User: The target is a GYD domain-containing protein from Chloroflexota.

Target sequence: MARYLATIEGTTEAFRGFIQNPENRQTANQPLFNSLGFDIEHYWFGVGETNIYLVFTTADDDADTQALVMAVCASGIVHSMKVSRIMTAEEGVVAMKRAAAIVYSAPGNS

Starting antibody Fv: VH: QVQLVQSGAEVKKPGASVKVSCKGSGYFFALDAMHWVRQAPGQRLEWIGEIITLKGVAKYNQKFKGRVTLTVDISASTAYMELSSLRSEDTAVYYCARLVFITGSFIDIWGQGTLVTVSS VL: DVVMTQSPLSLPVTPGEPASISCRSSQSLQQDDGVNKLNWYLQKPGQSPQLLIYGAIYRYSGVPDRFSGSGSGTDFTLKISRVEAEDVGVYYCMQDYQLPYTFGQGTKVEIK

Structure prediction before any mutation:
């Protein structure tokens, strides 16, 4: 299961839409994301800024994630969008253990 | 301007199929759902189904399951509804209607309608 | 399926007077965020439906302010403060709370 953080700078038009239709944007967008094989975990508004921070998961496919990014950017509803693959603190422990194995296996470590 | 333009009226015999097209313009087609609704003479508006345009994922009213197929051609900004095994009670005006997910969550724009007449 | 019931089904009006249309649902249309998933449409003679009100109370862009929506849960009302000749047609409520989306029977508004 892959997890992504999207940092999205909303357009004037997007925020006008939100003001005209006040509702939970995570709930409103979840059907679209689910139909594409994604699940929204968090939808946050940056306080005092135009950024929206979206955390979503998918079962597998980097191509599907890139396609979503391209479609959203091509739509003109966002000013900019950056997507980073992220892991939980628990998943980080697995990475730490593997790093330790690499260090103990390095030449010259006796 | 946002527009949905549908194909022209059709006359069909019972047992045949009909395919209605709906071309969207003035907006980014791929991030929407297209809904299909019909109105038979003297009856309520009746929801047929929806298709999420980006992946072509469709959901159908159970009443029509097995007889209706929704598809999209994103490169042509066109959605299609195909209804098979036509019966006289399928005589109706068929509408496409847009739902925009990202800045809204409601059907706002409808096509002009396509009359399908099923007669022997 | 959610059953939508409108009343009256026919509403003759005199221009300049108010009109009121009721819509009831067989279950609550209210989401957890407080939004009621009920829309009002007008189908003028020979035309496709056009959106008037969404979320039970929000006026769609370009719709005159003589149209207003109210209600929550299972009981909803569309009001026209002063009916004009161009307001004739059939008014429908529709729920978009759950699939399949369902419509009321329609209310025919006409000048008497």
């Amino acid at each position: 299961m892959a997890r992504y953080l999207a940092t999205i700078e909303g357009t004037t038009e997007a925020f006008r839409g939100f003001i005209q239709n006040p509702e939970n944007r995570q709930t409103a967008n979840q059907p679209l994301f689910n139909s594409l094989g994604f699940d929204i975990e968090h939808y946050w508004f940056g306080v005092g800024e135009t950024n929206i921070y979206l955390v979503f998961t998918t079962a597998d496919d980097d191509a599907d994630t890139q396609a979503l990014v391209m479609a959203v950017c091509a739509s003109g509803i966002v000013h900019s969008m950056k997507v980073s693959r992220i892991m939980t603190a628990e998943e980080g422990v697995v990475a730490m253990k593997r790093a330790a194995a690499i260090v103990y296996s390095a030449p010259g470590n006796s | 301007q946002v527009q949905l333009v549908q194909s022209g009226a059709e006359v069909k015999k019972p047992g045949a199929s009909v395919k209605v097209s709906c071309k969207g313009s003035g907006y980014f087609f791929a991030l929407d759902a297209m809904h299909w609704v019909r109105q038979a003479p003297g009856q309520r508006l009746e929801w047929i189904g929806e298709i999420i345009t980006l992946k072509g994922v469709a959901k159908y009213n159970q009443k029509f399951k097995g007889r209706v197929t929704l598809t999209v051609d994103i490169s042509a900004s066109t959605a299609y509804m195909e209804l098979s095994s036509l019966r006289s009670e399928d005589t109706a005006v068929y509408y496409c209607a847009r739902l925009v997910f990202i800045t809204g969550s409601f059907i706002d724009i409808w096509g002009q309608g396509t009359l399908v007449t099923v007669s022997s | 399926d959610v059953v939508m019931t409108q009343s009256p089904l026919s509403l003759p009006v005199t221009p300049g007077e108010p009109a009121s249309i009721s819509c009831r649902s067989s279950q609550s249309l209210q989401q957890d965020d407080g939004v009621n998933k009920l829309n009002w449409y007008l189908q003028k003679p020979g035309q496709s439906p056009q959106l008037l009100i969404y979320g039970a109370i929000y006026r769609y862009s370009g719709v005159p302010d003589r149209f207003s929506g109210s209600g929550s849960g299972t009981d909803f009302t569309l009001k026209i403060s002063r009916v004009e000749a161009e307001d004739v047609g059939v008014y429908y409520c529709m729920q978009d709370y759950q699939l399949p989306y369902t419509f009321g029977q329609g209310t025919k508004v006409e000048i008497k």

Reply: All structures and binding changes here are computed predictions, not laboratory measurements.

User: With each chain numbered sequentially, H: and L: marking the heavy and light chains and target residues unprefixed, the first trial puts valine in place of H:Leu54 and leucine in place of H:Phe101. What happens?

Reply: Predicted binding is reduced, so the starting design remains the reference, the best so far. There, H:Leu54 rests against Leu36 and Ala71, while H:Phe101 touches Leu32 and hydrogen-bonds through its backbone to Arg25. The variant cannot be placed reliably. Smaller side chains may underfill this hydrophobic surface, but neither mutation is isolated.

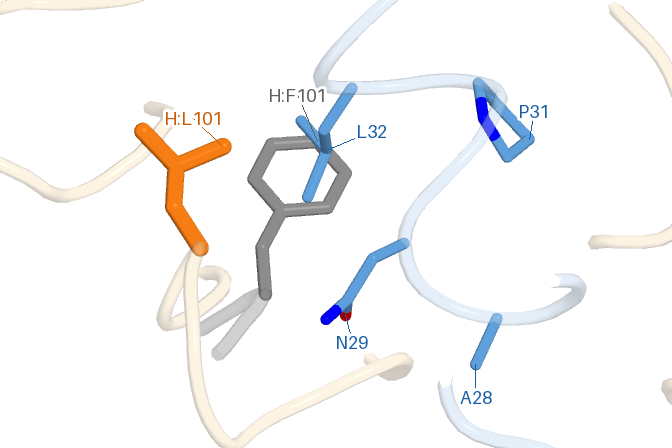
Leucine in place of H:Phe101 near Pro31 and Leu32, with the old side chain gray, the new one orange and target residues blue. Each close-up shows one of several predicted models, with close polar atoms joined by dashes; a bond that most other predictions lack is treated as absent in the text.

User: What about glutamate in place of H:Gly104?

Reply: Predicted binding is essentially unchanged, and glycine stays. It only grazes Asn21, Glu23 and Arg25. Glutamate gains a hydrogen bond to Arg25, but through its backbone, so the added charge seems to go unused.

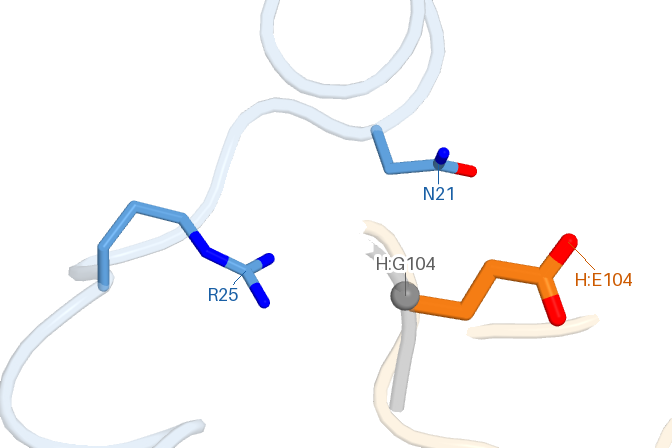
Glutamate in place of H:Gly104, beside Asn21 and Arg25.

User: And arginine in place of L:Tyr58?

Reply: Computed binding goes down. This CDR-L2 tyrosine lies against Pro22, and the arginine variant has no dependable modelled arrangement. An aromatic face probably suits the proline ring better than a flexible, charged chain.

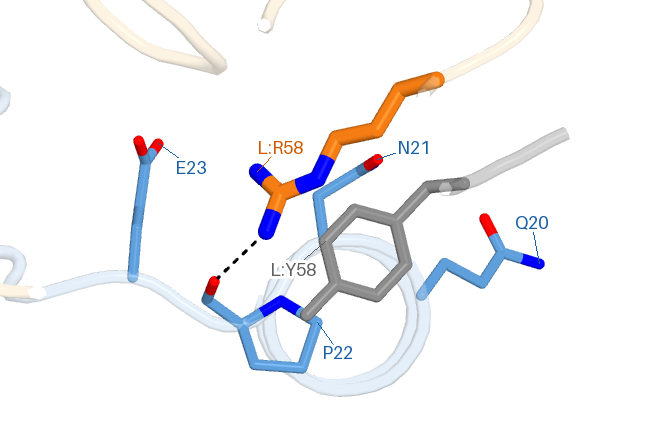
Arginine in place of L:Tyr58, with Gln20 through Glu23.

User: How does arginine in place of H:Phe101 fare?

Reply: Predicted affinity decreases. The new contacts are uncertain, but a charged group is plausibly a poor substitute for the ring against hydrophobic Leu32.

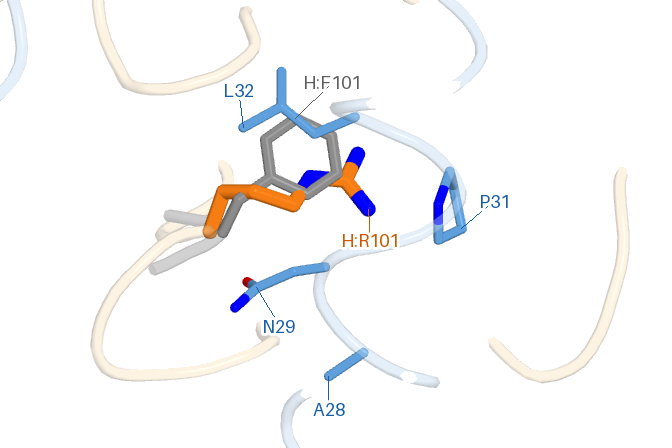
Arginine in place of H:Phe101, near Ala28, Asn29, Pro31 and Leu32.

User: And tryptophan in place of H:Phe101?

Reply: Predicted binding is reduced, again without a trustworthy placement. Tryptophan is aromatic but bulkier, which suggests that the space beside Leu32 selects for shape as well as hydrophobicity. Phenylalanine stays.

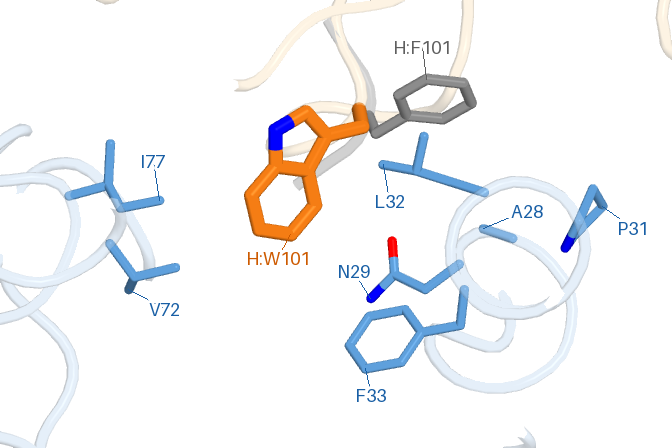
Tryptophan in place of H:Phe101, among Leu32, Phe33, Val72 and Ile77.

User: What comes of serine in place of H:Asp32 with leucine in place of H:Ile102?

Reply: Computed binding goes up, and both mutations enter the reference. Neither residue at H:32 holds a steady target contact. Leucine, like isoleucine, touches Ile77 and makes a backbone hydrogen bond to Arg25. Elsewhere, H:Leu31 and H:Leu54 gain contact with Leu32, and H:Ile52 with Pro31, while L:Asp33 releases Asn24 and L:Val35 leaves Glu23. The heavy chain may settle more snugly against the helix, though neither mutation can be credited alone.

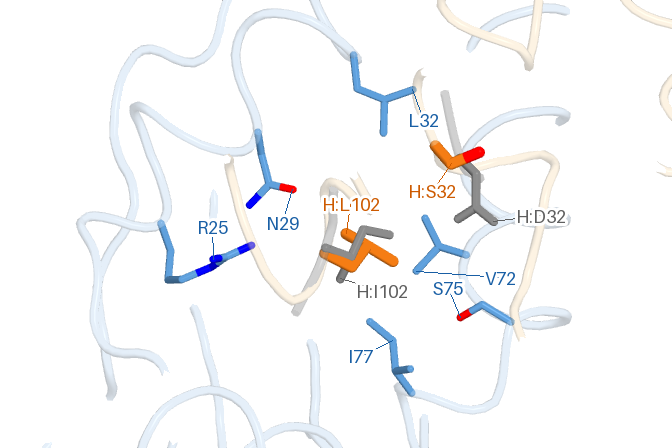
Leucine in place of H:Ile102 and serine in place of H:Asp32, with Arg25, Leu32 and Ile77.

User: What does lysine in place of L:Arg59 do?

Reply: It leaves predicted affinity about the same and is not kept. Arginine skims Gln20 and Asn21, lysine only Asn21. Neighbouring L:Tyr60 and L:Ser61 lose their contacts with Asn21, apparently at little cost.

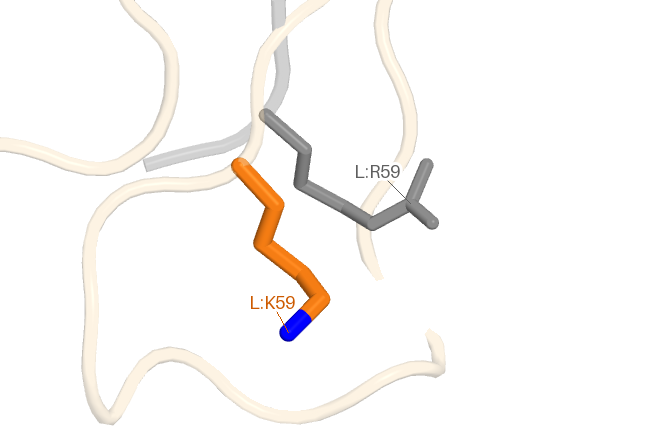
Lysine in place of L:Arg59, with no target residue near enough to show.

User: And serine in place of H:Lys55?

Reply: Predicted binding is improved, making this the reference. Lysine touches Leu36 and forms a salt bridge with Asp64. Serine gives up that bridge, keeps Leu36, and sits against Ser35 with a hydrogen bond. H:Leu31 loses contact with Leu32, and H:Leu54 with Leu36. A short hydrogen-bonding group may be worth more here than a salt bridge that must immobilize a long side chain.

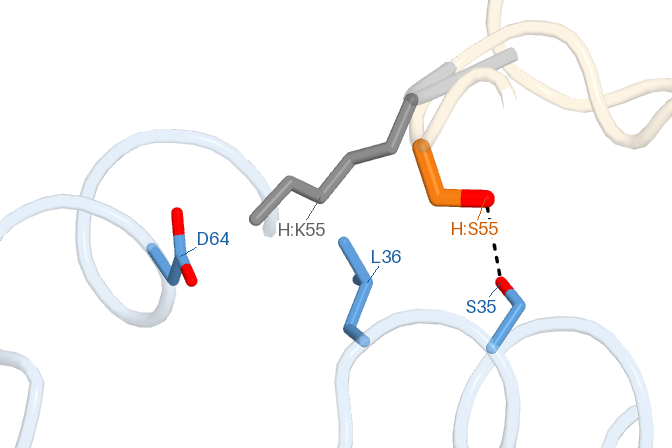
Serine in place of H:Lys55, with Ser35, Leu36 and Asp64.

User: How about glutamate in place of L:Arg59?

Reply: Computed binding holds roughly level, so arginine stays. Either residue only brushes Gln20, which probably explains why even a charge reversal matters so little.

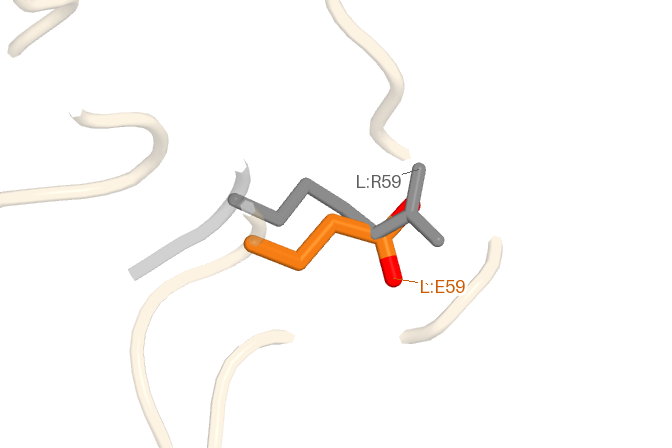
Glutamate in place of L:Arg59, with no target residue in drawing range.

User: What happens with isoleucine in place of L:Asp33?

Reply: Predicted affinity decreases. Aspartate lightly touches Asn24 and Thr27 in this reference, and isoleucine finds no consistent partner. This edge may prefer a polar group, but such faint contacts explain little.

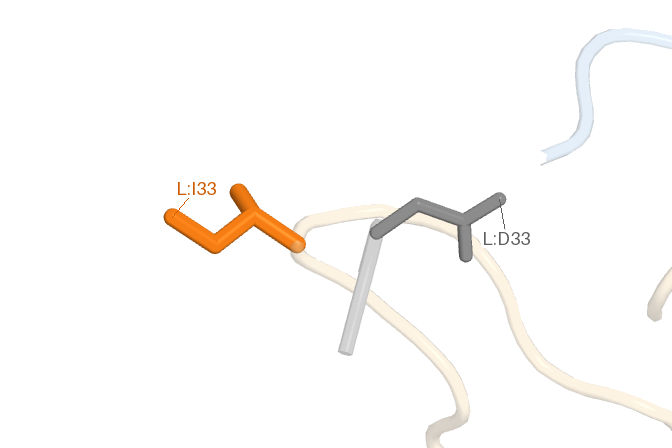
Isoleucine in place of L:Asp33, with the old binder overlaid on the new pose and no target residue close enough to draw.

User: And isoleucine in place of H:Ser55 with phenylalanine in place of L:Tyr54?

Reply: Computed binding goes down sharply. In the reference, H:Ser55 hydrogen-bonds to Ser35, while L:Tyr54 lies against Asn21 and Pro22 and bonds to the Pro22 backbone. Both mutations remove a hydroxyl, which could cost those bonds, but the variant's placement is uncertain and their effects cannot be separated.

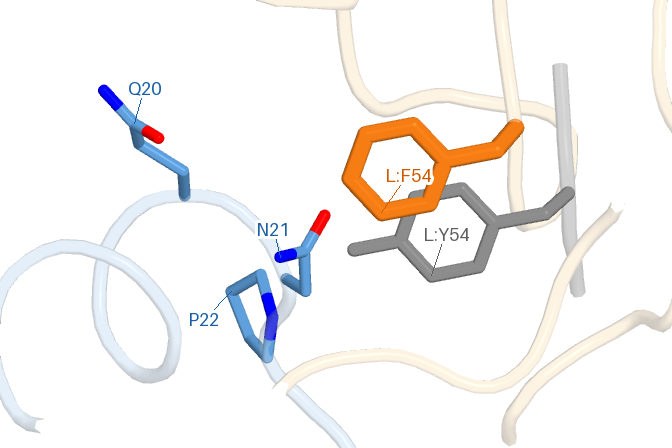
Phenylalanine in place of L:Tyr54, beside Gln20, Asn21 and Pro22.

User: What about serine in place of L:Tyr54?

Reply: Predicted affinity increases, and the mutation joins the reference. At this framework position, serine trades the tyrosine's contacts for a hydrogen bond to Asn21. H:Leu54 regains Leu36, H:Thr103 meets Ala14, and the H:Gly104 backbone bonds to Arg25. In exchange, H:Leu54 leaves Leu32, H:Phe101 leaves Pro31, and H:Ser105 loses a backbone bond to Glu23. A smaller residue that still carries a hydroxyl may let the interface seat better.

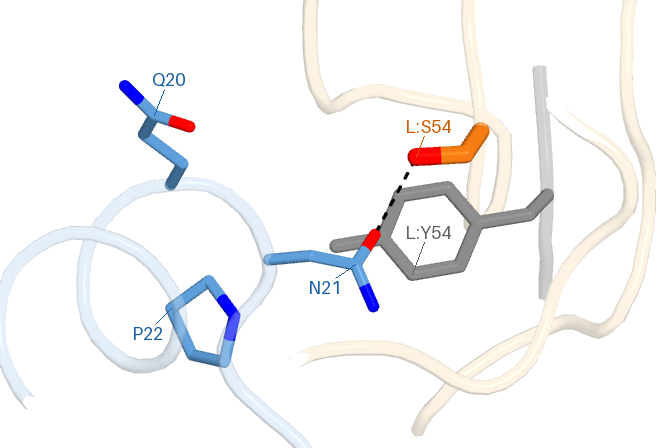
Serine in place of L:Tyr54, beside Gln20, Asn21 and Pro22.

User: How does tyrosine in place of L:Ser54 fare with arginine in place of L:Tyr58?

Reply: Predicted binding is reduced. The restored tyrosine touches Asn21 and bonds to the Gln20 backbone. Arginine keeps the contacts L:Tyr58 makes with Pro22 and hydrogen-bonds to Asn21. However, the salt bridge from L:Lys37 to Glu23 disappears, H:Phe106 leaves Asn21 and H:Ser105 leaves Ala28, although H:Leu54 regains Leu32. The result agrees with the earlier single-mutation trials at both positions.

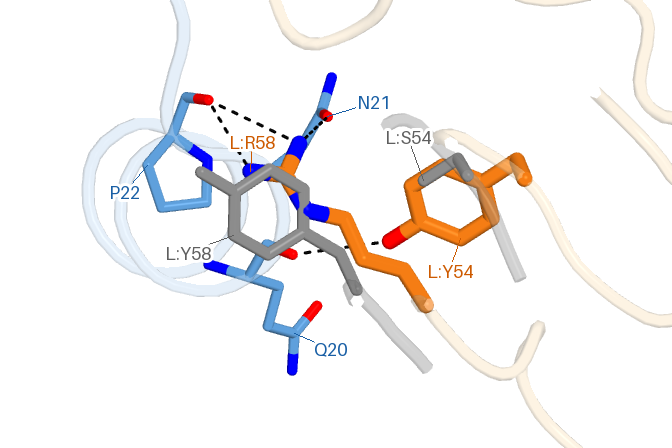
Arginine in place of L:Tyr58 and tyrosine in place of L:Ser54, with Gln20, Asn21 and Pro22.

User: And aspartate in place of H:Ser55?

Reply: Predicted affinity decreases greatly. Aspartate keeps serine's contacts with Ser35 and Leu36, so these do not explain the drop. Elsewhere, H:Ile52 loses Pro31, H:Val57 loses Ser35, and L:Tyr58 loses its bond to the Pro22 backbone. Negative charge may be unwelcome near Leu36 and Asp64.

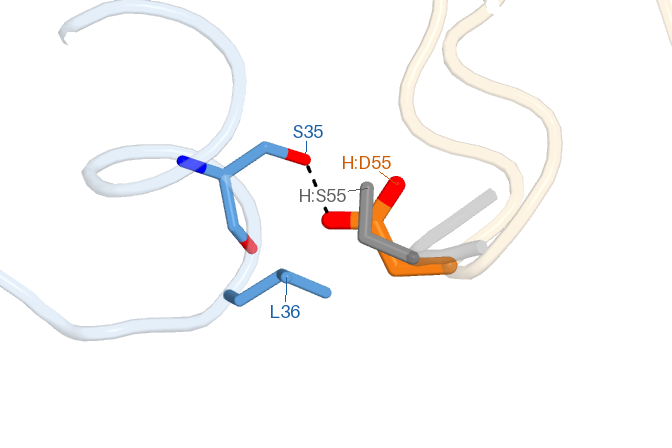
Aspartate in place of H:Ser55, next to Ser35 and Leu36.

User: What follows from serine in place of H:Ile52 and arginine in place of H:Ser105?

Reply: Computed binding goes down. Isoleucine covers Pro31, Leu32 and Ser35, whereas serine scarcely reaches the latter two. Arginine keeps the Ala28 contact but loses the hydrogen bond to Glu23, which now bonds to L:Gln31 and lies near the like-charged L:Asp33. Either mutation could be responsible.

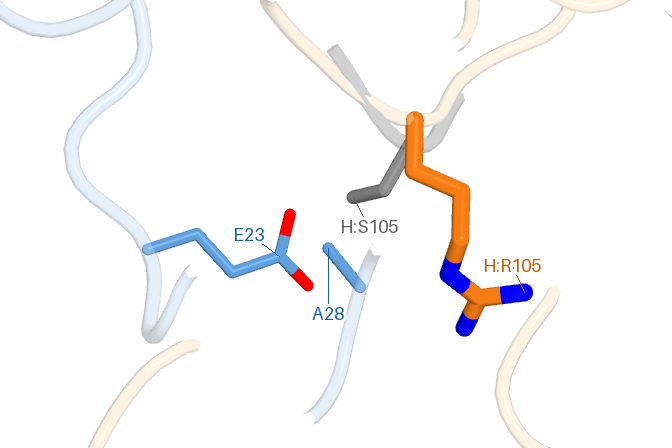
Arginine in place of H:Ser105, with Glu23 and Ala28.

User: And threonine in place of H:Gly104 with serine in place of L:Lys37?

Reply: Predicted binding is greatly reduced. Threonine preserves the backbone bond to Arg25, but serine loses lysine's salt bridge with Glu23, and L:Tyr58 loses its bond to Pro22. Since H:104 tolerates glutamate in an earlier trial, the missing bridge is the likelier cause, though this is not isolated.

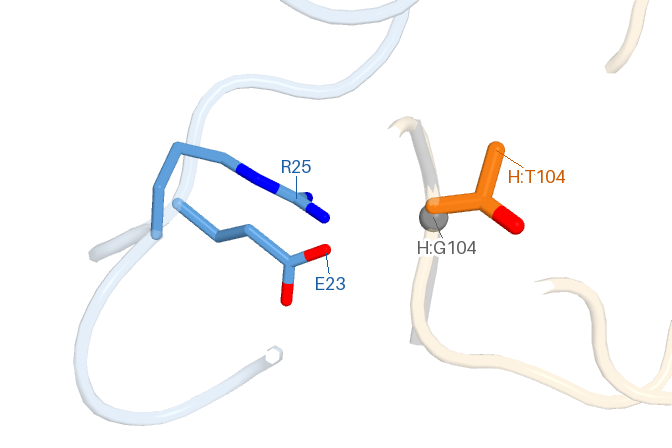
Threonine in place of H:Gly104, near Glu23 and Arg25.

User: Which design ranks highest overall?

Reply: The one with serine in place of H:Asp32, H:Lys55 and L:Tyr54, and leucine in place of H:Ile102. Its predicted binding is greatly improved over the start, with moderate confidence in the modelled interface.

Its sequence: VH: QVQLVQSGAEVKKPGASVKVSCKGSGYFFALSAMHWVRQAPGQRLEWIGEIITLSGVAKYNQKFKGRVTLTVDISASTAYMELSSLRSEDTAVYYCARLVFLTGSFIDIWGQGTLVTVSS VL: DVVMTQSPLSLPVTPGEPASISCRSSQSLQQDDGVNKLNWYLQKPGQSPQLLISGAIYRYSGVPDRFSGSGSGTDFTLKISRVEAEDVGVYYCMQDYQLPYTFGQGTKVEIK

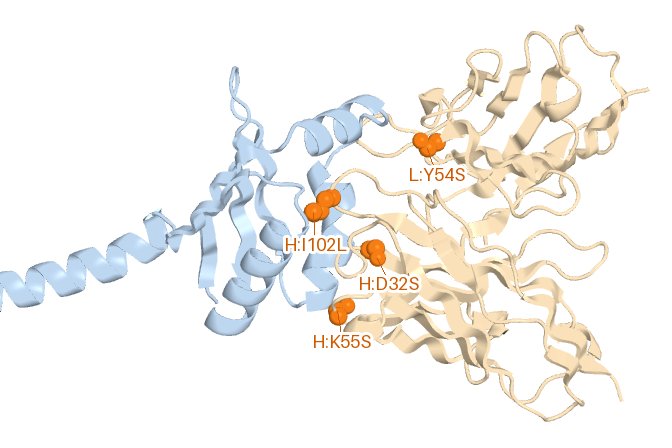
The final complex, with the target pale blue, the binder pale orange and side chains that differ from the start as orange spheres.

User: What does this target want from a binder?

Reply: The predictions favor hydrophobic heavy-chain residues against its helices and Ile77: phenylalanine at H:101 and, judging from paired mutations, isoleucine at H:52 and leucine at H:54 and H:102. H:Phe28 and H:Leu31 cover the stretch from Ala71 to Ser75 but are untested, while the CDR-H3 backbone holds Arg25.

They also favor small, neutral hydrogen-bonding serines at H:55 for Ser35 and at L:54 for Asn21, tyrosine at L:58 against Pro22, and L:Lys37 and H:Ser105 as partners for Glu23. L:59 accepts either charge. They disfavor arginine or tryptophan at H:101, arginine at L:58, isoleucine at L:33, and especially aspartate at H:55 and, probably, losing the Glu23 salt bridge.